Nanobody mutations against ribosomal RNA large subunit methyltransferase H

The target was ribosomal RNA large subunit methyltransferase H from Cytophaga hutchinsonii.

Target sequence: MKLQLWTIGKTNDAYLKEGCAQYTKRLPHYLPFEYLEIPEPKNTKLSSDVLKKEEEKLIFDRLQDSDQLILLDEKGNEFTSTEFGQYIQKKMNSVAGNLIFLIGGPYGFSDAVYKRANGKIALSKMTFSHQMVRLFALEQLYRACTIIKGEKYHH

Starting nanobody, numbered sequentially along the chain: QVQLQESGGGLVQPGGSLRLSCAASGYTEYIILTNWVRQAPGEGREWVSGIFDFLGGSYYADSVKGRFTIARDNVKNTLYLLMDSLKSDDTAVYYCARIQEKSHLIRADIYWGQGTQVTVSS

The two are predicted to dock like this:
């Protein structure tokens, strides 16, 4: 069983690649971890509904029935750092499949993805670079892991 | 509420220098990123430089690396951008932006200043 973060589309900016890489290097020290950038649909000029359907197919092609899918969504549950650490710990202890956090494409998620999801969490309303949410998600996963291990997290 | 106020913009010739300042007031707990973002006329916003508190370093866009220096005075709660070797391509409104956790939640919000104009022209 792995903790995973999935995104749609390649990280473009060098500073974000570098920042994300620091976490993807550190996280495996705490638990089995994987960071996956799902390739974008080729034609991103489609209507929002068609694009979400294409993204849905890419997600479902990779998803196993036993996986726990948690969406990063503005209307998801809000957690303290301690609550988020406990949430991850409980999921990791009780789930046979992978625990997958998913950052959606530019229009969010299809109805089928919402229906398949096992939960939703709120991390950010970032608008000037939606890819910066990847870095924030990795930071919060890292912080949760340090809390689970009982390490002090330096601010 | 966090409030950010930029200053130091102006008109400068190519090759010149400017120092931008961003004074912050209000709640300062759990800062994730303190940064400069610029917007040239008719273009989208471009991230310029930032101090990532959780990574412990200063970072720069390739377009400004080696010419710009970001600095922060934690006592004065002020962010600086030292801009050297300015080019016409650097003409933009420069915004100070701060990303920090809202209260004690893991959710992060962004706070913007009003912007300061930098014009690089002969």
């Amino acid at each position: 069983m792995k903790l995973q973060l999935w995104t749609i589309g390649k990280t473009n900016d060098a500073y974000l690649k570098e920042g994300c890489a620091q976490y993807t290097k550190r996280l495996p020290h705490y638990l089995p971890f994987e960071y996956l950038e799902i390739p974008e649909p080729k034609n991103t000029k489609l209507s929002s509904d068609v694009l979400k359907k294409e993204e849905e197919k890419l997600i479902f092609d990779r998803l196993q029935d036993s996986d726990q899918l948690i969406l990063l969504d503005e209307k998801g549950n809000e957690f303290t750092s301690t609550e988020f650490g406990q949430y991850i710990q409980k999921k990791m202890n009780s789930v046979a499949g992978n625990l997958i956090f998913l950052i959606g494409g530019p229009y969010g998620f299809s109805d089928a993805v919402y229906k398949r999801a096992n939960g939703k969490i709120a991390l950010s309303k970032m608008t000037f670079s939606h890819q910066m949410v990847r870095l924030f998600a990795l930071e919060q996963l890292y912080r949760a892991c340090t809390i689970i291990k009982g390490e002090k997290y330096h601010h | 509420q966090v409030q950010l106020q930029e200053s130091g913009g102006g008109l400068v010739q190519p090759g010149g220098s400017l120092r931008l300042s961003c004074a912050a007031s209000g709640y300062t707990e759990y800062i994730i990123l303190t940064n400069w973002v610029r917007q040239a006329p008719g273009e989208g916003r471009e991230w310029v430089s930032g101090i990532f508190d959780f990574l412990g370093g200063s970072y720069y866009a390739d377009s400004v690396k080696g010419r710009f220096t970001i600095a922060r005075d934690n006592v004065k709660n002020t962010l600086y951008l030292l801009m050297d070797s300015l080019k016409s391509d650097d003409t933009a409104v420069y915004y100070c932006a701060r990303i920090q956790e809202k209260s004690h939640l893991i959710r992060a919000d962004i706070y913007w200043g009003q912007g300061t104009q930098v014009t690089v022209s002969s």

Every structure and outcome described here was predicted, and none came from a measurement.

Step 1 made the mutation Ile106Thr in the nanobody's CDR3 and ranked worse than the starting design, which remained the baseline. Ile106 had formed a backbone hydrogen bond with target Phe79 and nestled among target Phe79, Ser81, Phe84, Leu123 and Gln140. Threonine kept that bond and added others to the backbone of target Phe79 and Ala122, but no longer packed against Ser81 or Gln140. In this background, the extra hydrogen bonds apparently did not compensate for a smaller, more polar side chain.

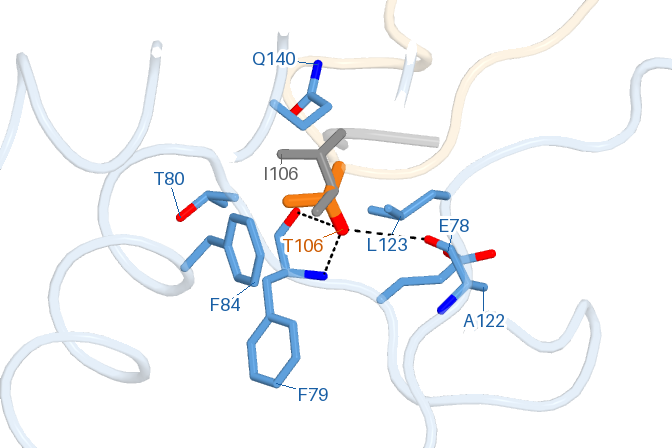
Ile106Thr near target Phe79, Phe84 and Leu123, with the old side chain gray, the new one orange and target residues blue. Here and below, any dashes link polar atoms that lie close in one sampled model; a bond that most other predictions lack is treated as absent in the text.

Step 2, Tyr30Asp/Phe54Leu/Leu105Arg, also ranked worse. In the baseline, Tyr30 in CDR1 lay against target His155, Phe54 in CDR2 against target Tyr23, Leu135 and Glu139, and Leu105 in CDR3 against target Glu78 and Phe79. The mutant could not be placed reliably on the target, so its contacts were unknown. Removing two rings and adding two charges may have disturbed several patches at once.

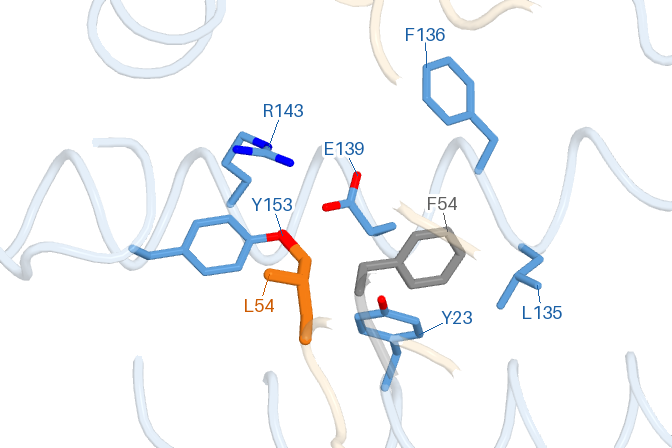
Phe54Leu beside target Tyr23, Leu135 and Glu139.

With Tyr30Asp/Phe52Leu/Leu55Ile, step 3 ranked far worse. In CDR2, Phe52 had touched target Tyr15 and Leu135, while Leu55 rested on the target helix bearing Gly19, Gln22 and Tyr23. Both replacements stayed hydrophobic but changed shape. No dependable model of the complex emerged, and the decline could not be assigned to one mutation.

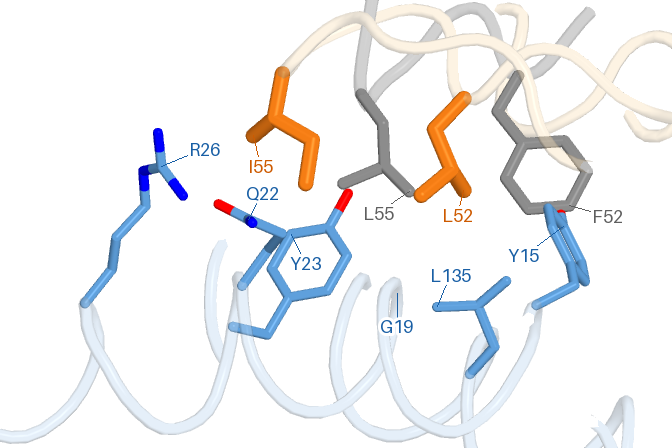
Phe52Leu and Leu55Ile with target Tyr15, Gln22, Tyr23 and Leu135.

Step 4 tried Tyr30Asp/Ile32Leu/Leu55Ile and likewise ranked far worse. Ile32 in CDR1 had leaned on target Phe136, and the mutant's position was again too uncertain to interpret. Tyr30Asp was common to steps 2 to 4, which cast suspicion on swapping that ring for a short acid in the starting background, although it was never tested alone.

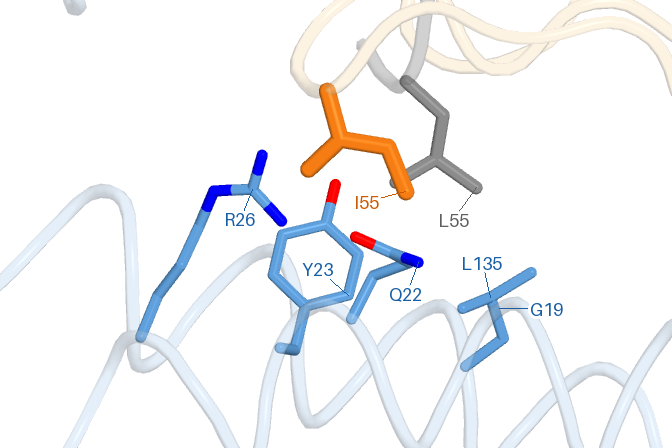
Leu55Ile near target Gly19, Gln22, Tyr23 and Arg26.

Phe52Leu/Ser103Gly/Asp109Glu, in step 5, left the ranking about the same and was not kept. Leu52 still reached target Leu135 and exchanged target Tyr15 for Tyr23, suggesting that an aliphatic side chain could stand in for the ring. In CDR3, position 103 had no consistent contact before or after, and Glu109 only grazed target Lys125.

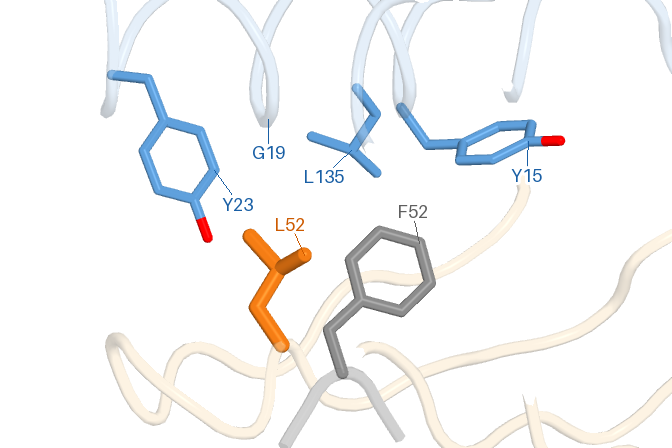
Phe52Leu among target Tyr15, Gly19, Tyr23 and Leu135.

Step 6 made the single mutation Ile106Val, and the design ranked worse. Valine retained the backbone bond to target Phe79 and all of isoleucine's packing partners, so the local contacts offered no clear explanation. Being one carbon shorter, it may have filled the site less well. Elsewhere, nanobody Ile99 traded target Met126 and Phe128 for Met132.

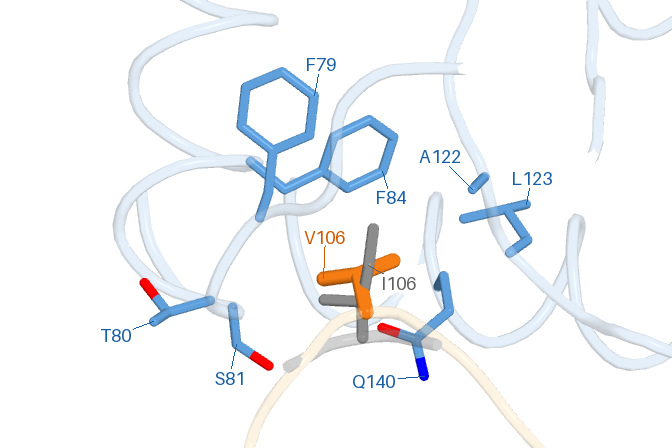
Ile106Val with target Phe79, Ser81, Phe84, Leu123 and Gln140.

Step 7 introduced Leu33His/Phe52Leu/Arg107Ile and ranked slightly better. Arg107 in CDR3 had made a salt bridge with target Glu78 and touched Leu123, but also sat near the positive charge of target Lys125. Isoleucine gave up the bridge, removed the likely repulsion and lay across target Glu78, Ala122, Leu123 and Ser124. In CDR1, His33 contacted target Leu135 where leucine had met Met132, and nanobody Leu52 settled against target Gly19, Tyr23 and Leu135. Broader, uncharged packing at 107 plausibly helped, but its share was not isolated. All three mutations entered the baseline.

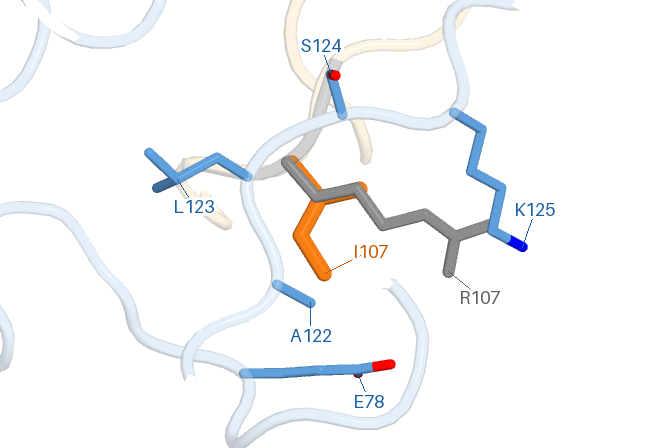
Arg107Ile beside target Glu78 and the stretch from Ala122 to Lys125.

In step 8, Leu55Ile made little difference to the ranking, and the baseline stood. Leu55 by now lay against target Tyr23, Arg26 and Tyr142. Isoleucine held those contacts and added target Gln22, so this patch seemed to accept either branching pattern in a hydrophobic side chain of that size.

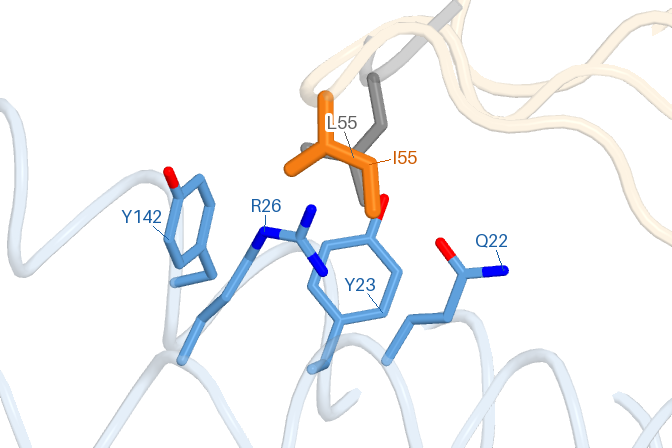
Leu55Ile with target Gln22, Tyr23, Arg26 and Tyr142.

Step 9, Tyr30Leu/Ile31Ser/Phe54Val, ranked about level with the baseline and was set aside. Tyr30 had no stable partner in this baseline, whereas Leu30 reached target Tyr153. Ser31 lost only isoleucine's faint touch on target His155. Val54 kept target Glu139, Tyr142 and Tyr153 and swapped Arg143 for Tyr23, which suggested that position 54 did not require an aromatic ring.

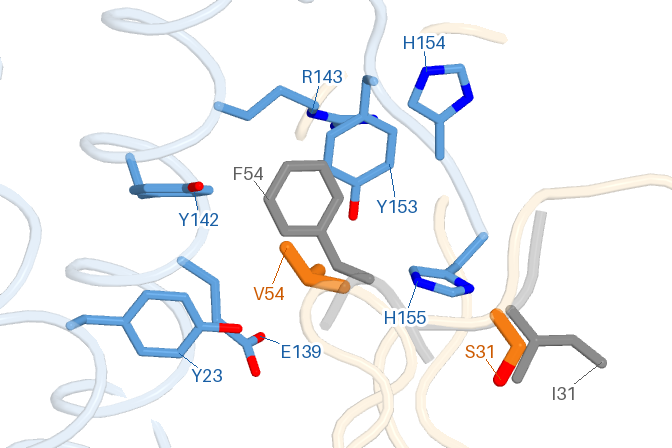
Phe54Val and Ile31Ser near target Glu139, Tyr142, Tyr153 and His155.

Step 10 combined Phe54Leu/Leu55Ile/His104Gly, and the result ranked better. Leu54 remained on target Glu139 and Arg143 but lacked the ring's contacts with Tyr142 and Tyr153. Ile55 made the same contacts as in step 8, and CDR3 position 104 only brushed the target as either histidine or glycine. Nearby, nanobody Ser58 gained a backbone hydrogen bond to target Gln22. Since Leu55Ile alone had been neutral, the gain probably involved the smaller side chain at 54, the backbone freedom of Gly104, or the combination. The three mutations were carried forward.

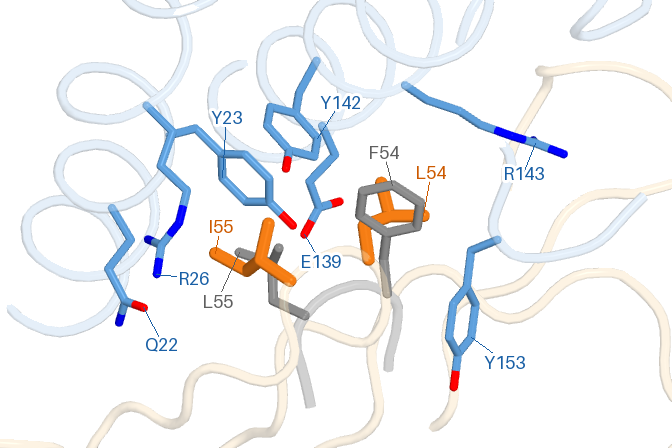
Phe54Leu and Leu55Ile with target Tyr23, Arg26, Glu139, Tyr142 and Arg143.

After Tyr30Asp/Glu101Leu/Leu105Lys in step 11, the ranking was essentially unchanged and the baseline was retained. Glu101 in CDR3 had supplied a hydrogen bond to target Gln140 and a salt bridge to target Arg143, and leucine merely packed against both. Asp30 now formed a salt bridge with that arginine, replacing tyrosine's packing on target Arg143 and His154. Lys105 only skimmed the target loop from Glu78 to Thr80, where leucine had rested. The new acid may have compensated for the lost one by keeping the target arginine paired.

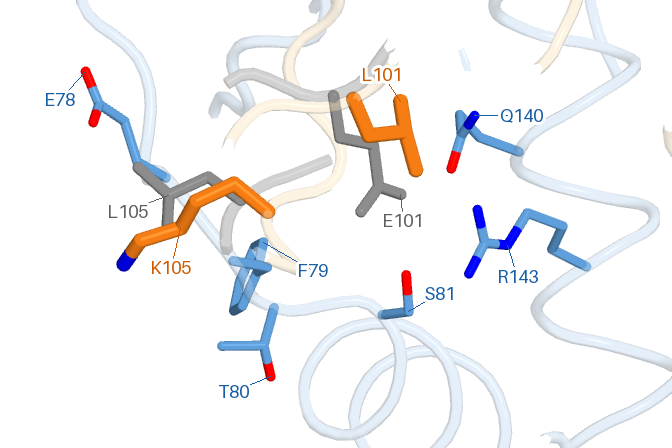
Leu105Lys and Glu101Leu near target Glu78, Phe79, Gln140 and Arg143.

Step 12 tested Leu52Ile/Tyr59Arg/Glu101Trp, which ranked far worse. Ile52 kept target Gln22 and Tyr23 and added Gly19. In CDR2, Tyr59 had covered target Tyr15 and Glu18, whereas arginine formed a salt bridge with Glu18 and touched Gln22. Trp101 packed against target Phe136, Glu139 and Gln140 and hydrogen-bonded to Glu139, but the salt bridge to target Arg143 was gone. Unlike step 11, this step supplied no replacement acid. That loss, the bulk of tryptophan or the missing ring at 59 could each have contributed.

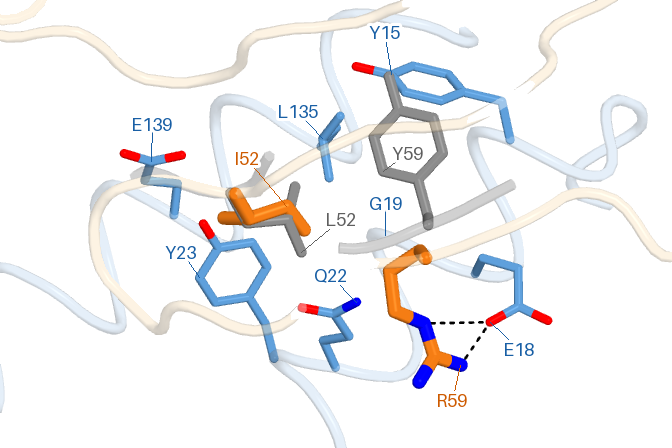
Leu52Ile and Tyr59Arg along target Tyr15, Glu18, Gln22 and Tyr23.

The design from step 13, His33Thr/Ser58Ala/Ile106Phe, ranked worse. Thr33 lost histidine's contact with target Glu139, and Ala58 lacked the backbone hydrogen bond to target Gln22. Phe106 still touched target Phe79, Leu123 and Gln140, but left Ser81 and Phe84 for Thr80, Ala122 and Phe136. Its backbone bond moved from target Phe79 to Ser124, and the nanobody shifted on the target. The ring may have been too large for the original arrangement, though the other two mutations could also have mattered.

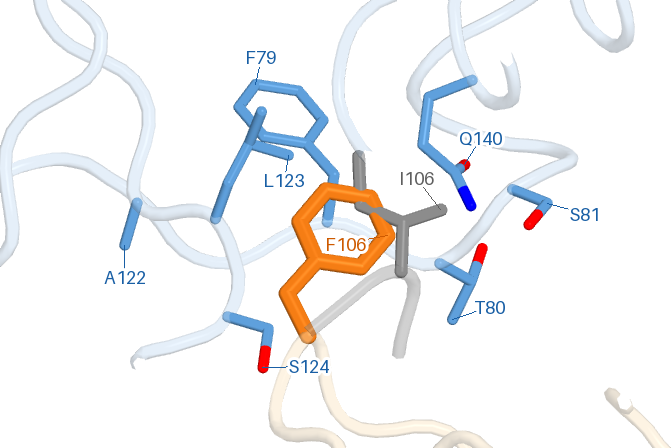
Ile106Phe with target Phe79, Leu123, Ser124 and Gln140.

Step 14 applied Ile106Thr alone to the current baseline and ranked worse. This time threonine made only glancing contact with target Phe79 and Thr80, losing both the backbone bond and the packing that isoleucine had provided. Nanobody Tyr30 and Ile31 gained backbone hydrogen bonds to target Tyr153, but these apparently did not offset the loosened hold of CDR3.

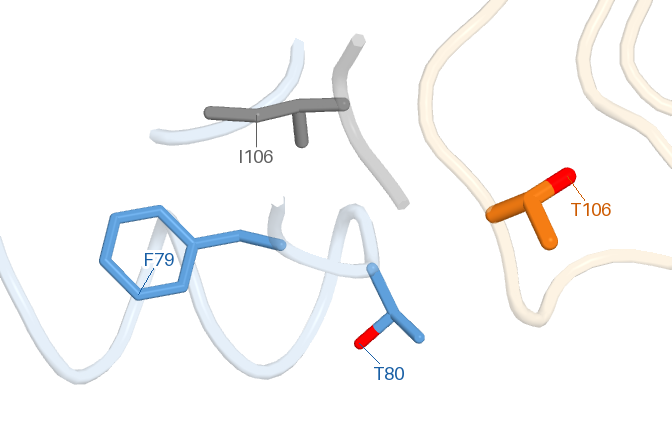
Ile106Thr near target Phe79 and Thr80, with the old nanobody superimposed on the new pose.

Step 15 made Ile32Leu/Ile106Thr/Asp109Glu and ranked slightly better. Here Thr106 preserved the backbone bond with target Phe79, added a side-chain hydrogen bond to that backbone and packed against target Ser81 and Gln140, though not Phe84 or Leu123. Leu32 kept target Glu139 but lost Phe136. Asp109 had lain against target Lys125, while Glu109 was only just in reach of target Phe128. Because threonine alone had ranked worse on the same baseline, one or both companion mutations presumably changed how it was accommodated, although their own contacts did not show how. This design became the baseline.

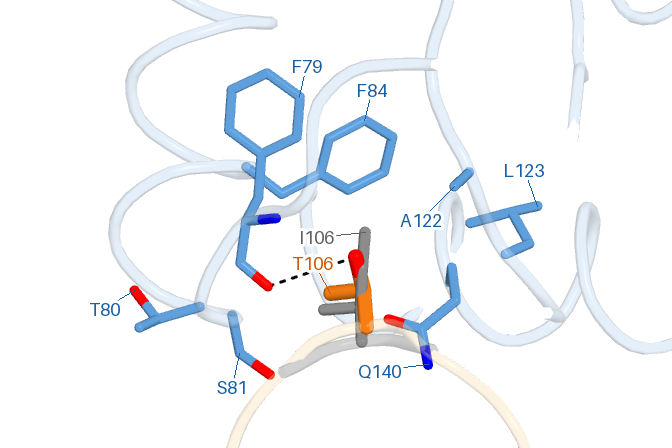
Ile106Thr among target Phe79, Ser81, Phe84, Leu123 and Gln140.

Ile110Gln, the only mutation in step 16, ranked better and was kept. This CDR3 position lay against target Phe128 both before and after. Glutamine can offer its methylene groups to a ring while turning its amide toward water, which might suit a partly exposed site. The new contacts appeared elsewhere: nanobody His33 packed against target Tyr15 and hydrogen-bonded to it, and nanobody Tyr59 reached target Gly19. The benefit may therefore have come partly from a small adjustment across the interface.

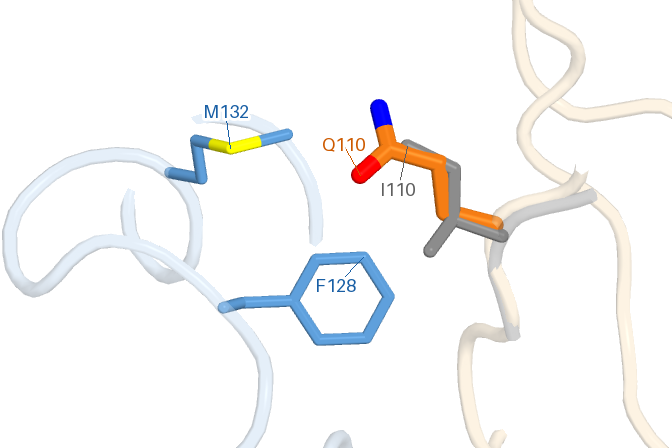
Ile110Gln beside target Phe128 and Met132.

Step 17, Ile55Leu/Gly56Tyr/Ile107Asp, ranked far worse and was discarded. Ile55 had contacted target Tyr23, Arg26 and Tyr142, Gly56 had no regular partner, and Ile107 had spanned target Glu78 and Ala122 through Lys125. The mutant gave no trustworthy placement. Leucine and isoleucine had been interchangeable at 55 in step 8, so the other mutations were likelier causes. Aspartate could have lost packing and been repelled by target Glu78, while tyrosine could have crowded or distorted CDR2.

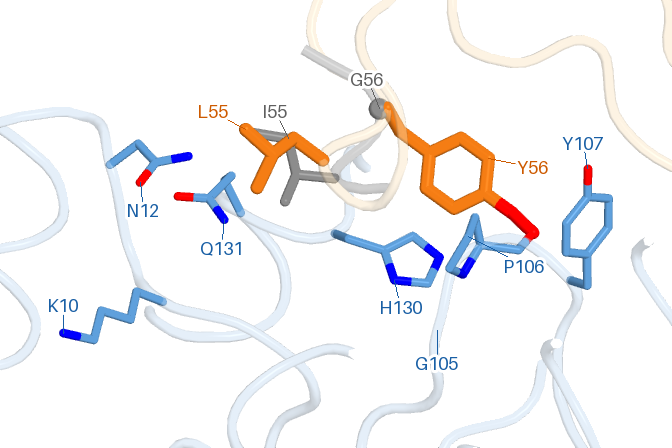
Ile55Leu and Gly56Tyr near target Lys10, Tyr107 and His130, with the old nanobody superimposed on the new pose.

The best design was the one from step 16, which ranked far better than the start and had a confidently predicted interface. It carried Ile32Leu/Leu33His/Phe52Leu/Phe54Leu/Leu55Ile/His104Gly/Ile106Thr/Arg107Ile/Asp109Glu/Ile110Gln.

Final sequence: QVQLQESGGGLVQPGGSLRLSCAASGYTEYILHTNWVRQAPGEGREWVSGILDLIGGSYYADSVKGRFTIARDNVKNTLYLLMDSLKSDDTAVYYCARIQEKSGLTIAEQYWGQGTQVTVSS

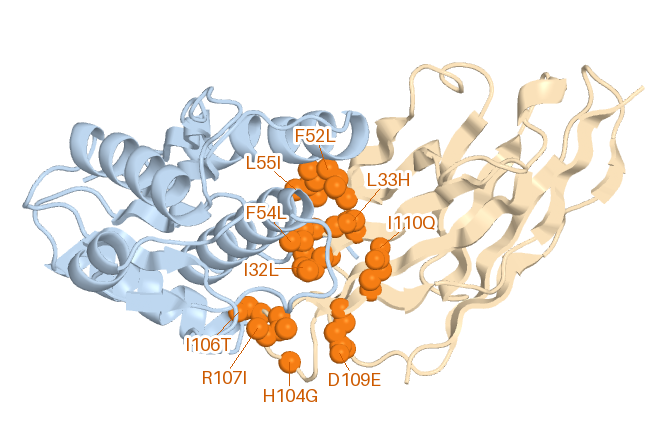
The whole final complex, with the target pale blue, the nanobody pale orange and side chains that differ from the start as orange spheres.

The predictions favored a binder whose CDR3 lay along the target's loops, with backbone hydrogen bonds from position 106 to target Phe79 and from Ala108 to target Leu123. Position 106 called for a compact, branched side chain: isoleucine outranked valine and threonine in single swaps, and threonine was accepted only alongside Leu32 and Glu109. The preferred design flanked it with hydrophobic Leu105 and Ile107, covered target Phe128 with Ile99 and Gln110, and paired target Arg143 with an acid, Glu101.

On the target's helices, the predictions favored medium-sized aliphatic residues at nanobody positions 52, 54 and 55 around target Tyr23 and Tyr142. These were accompanied by Tyr59 over target Tyr15 and Glu18, and by His33 hydrogen-bonding to target Tyr15 and Glu139. The changes to avoid were an aromatic ring at 106, an acid at 107, bulk at 56 or 101, and leaving target Arg143 without an acidic partner, though each of these warnings was inferred from mutations made in combination.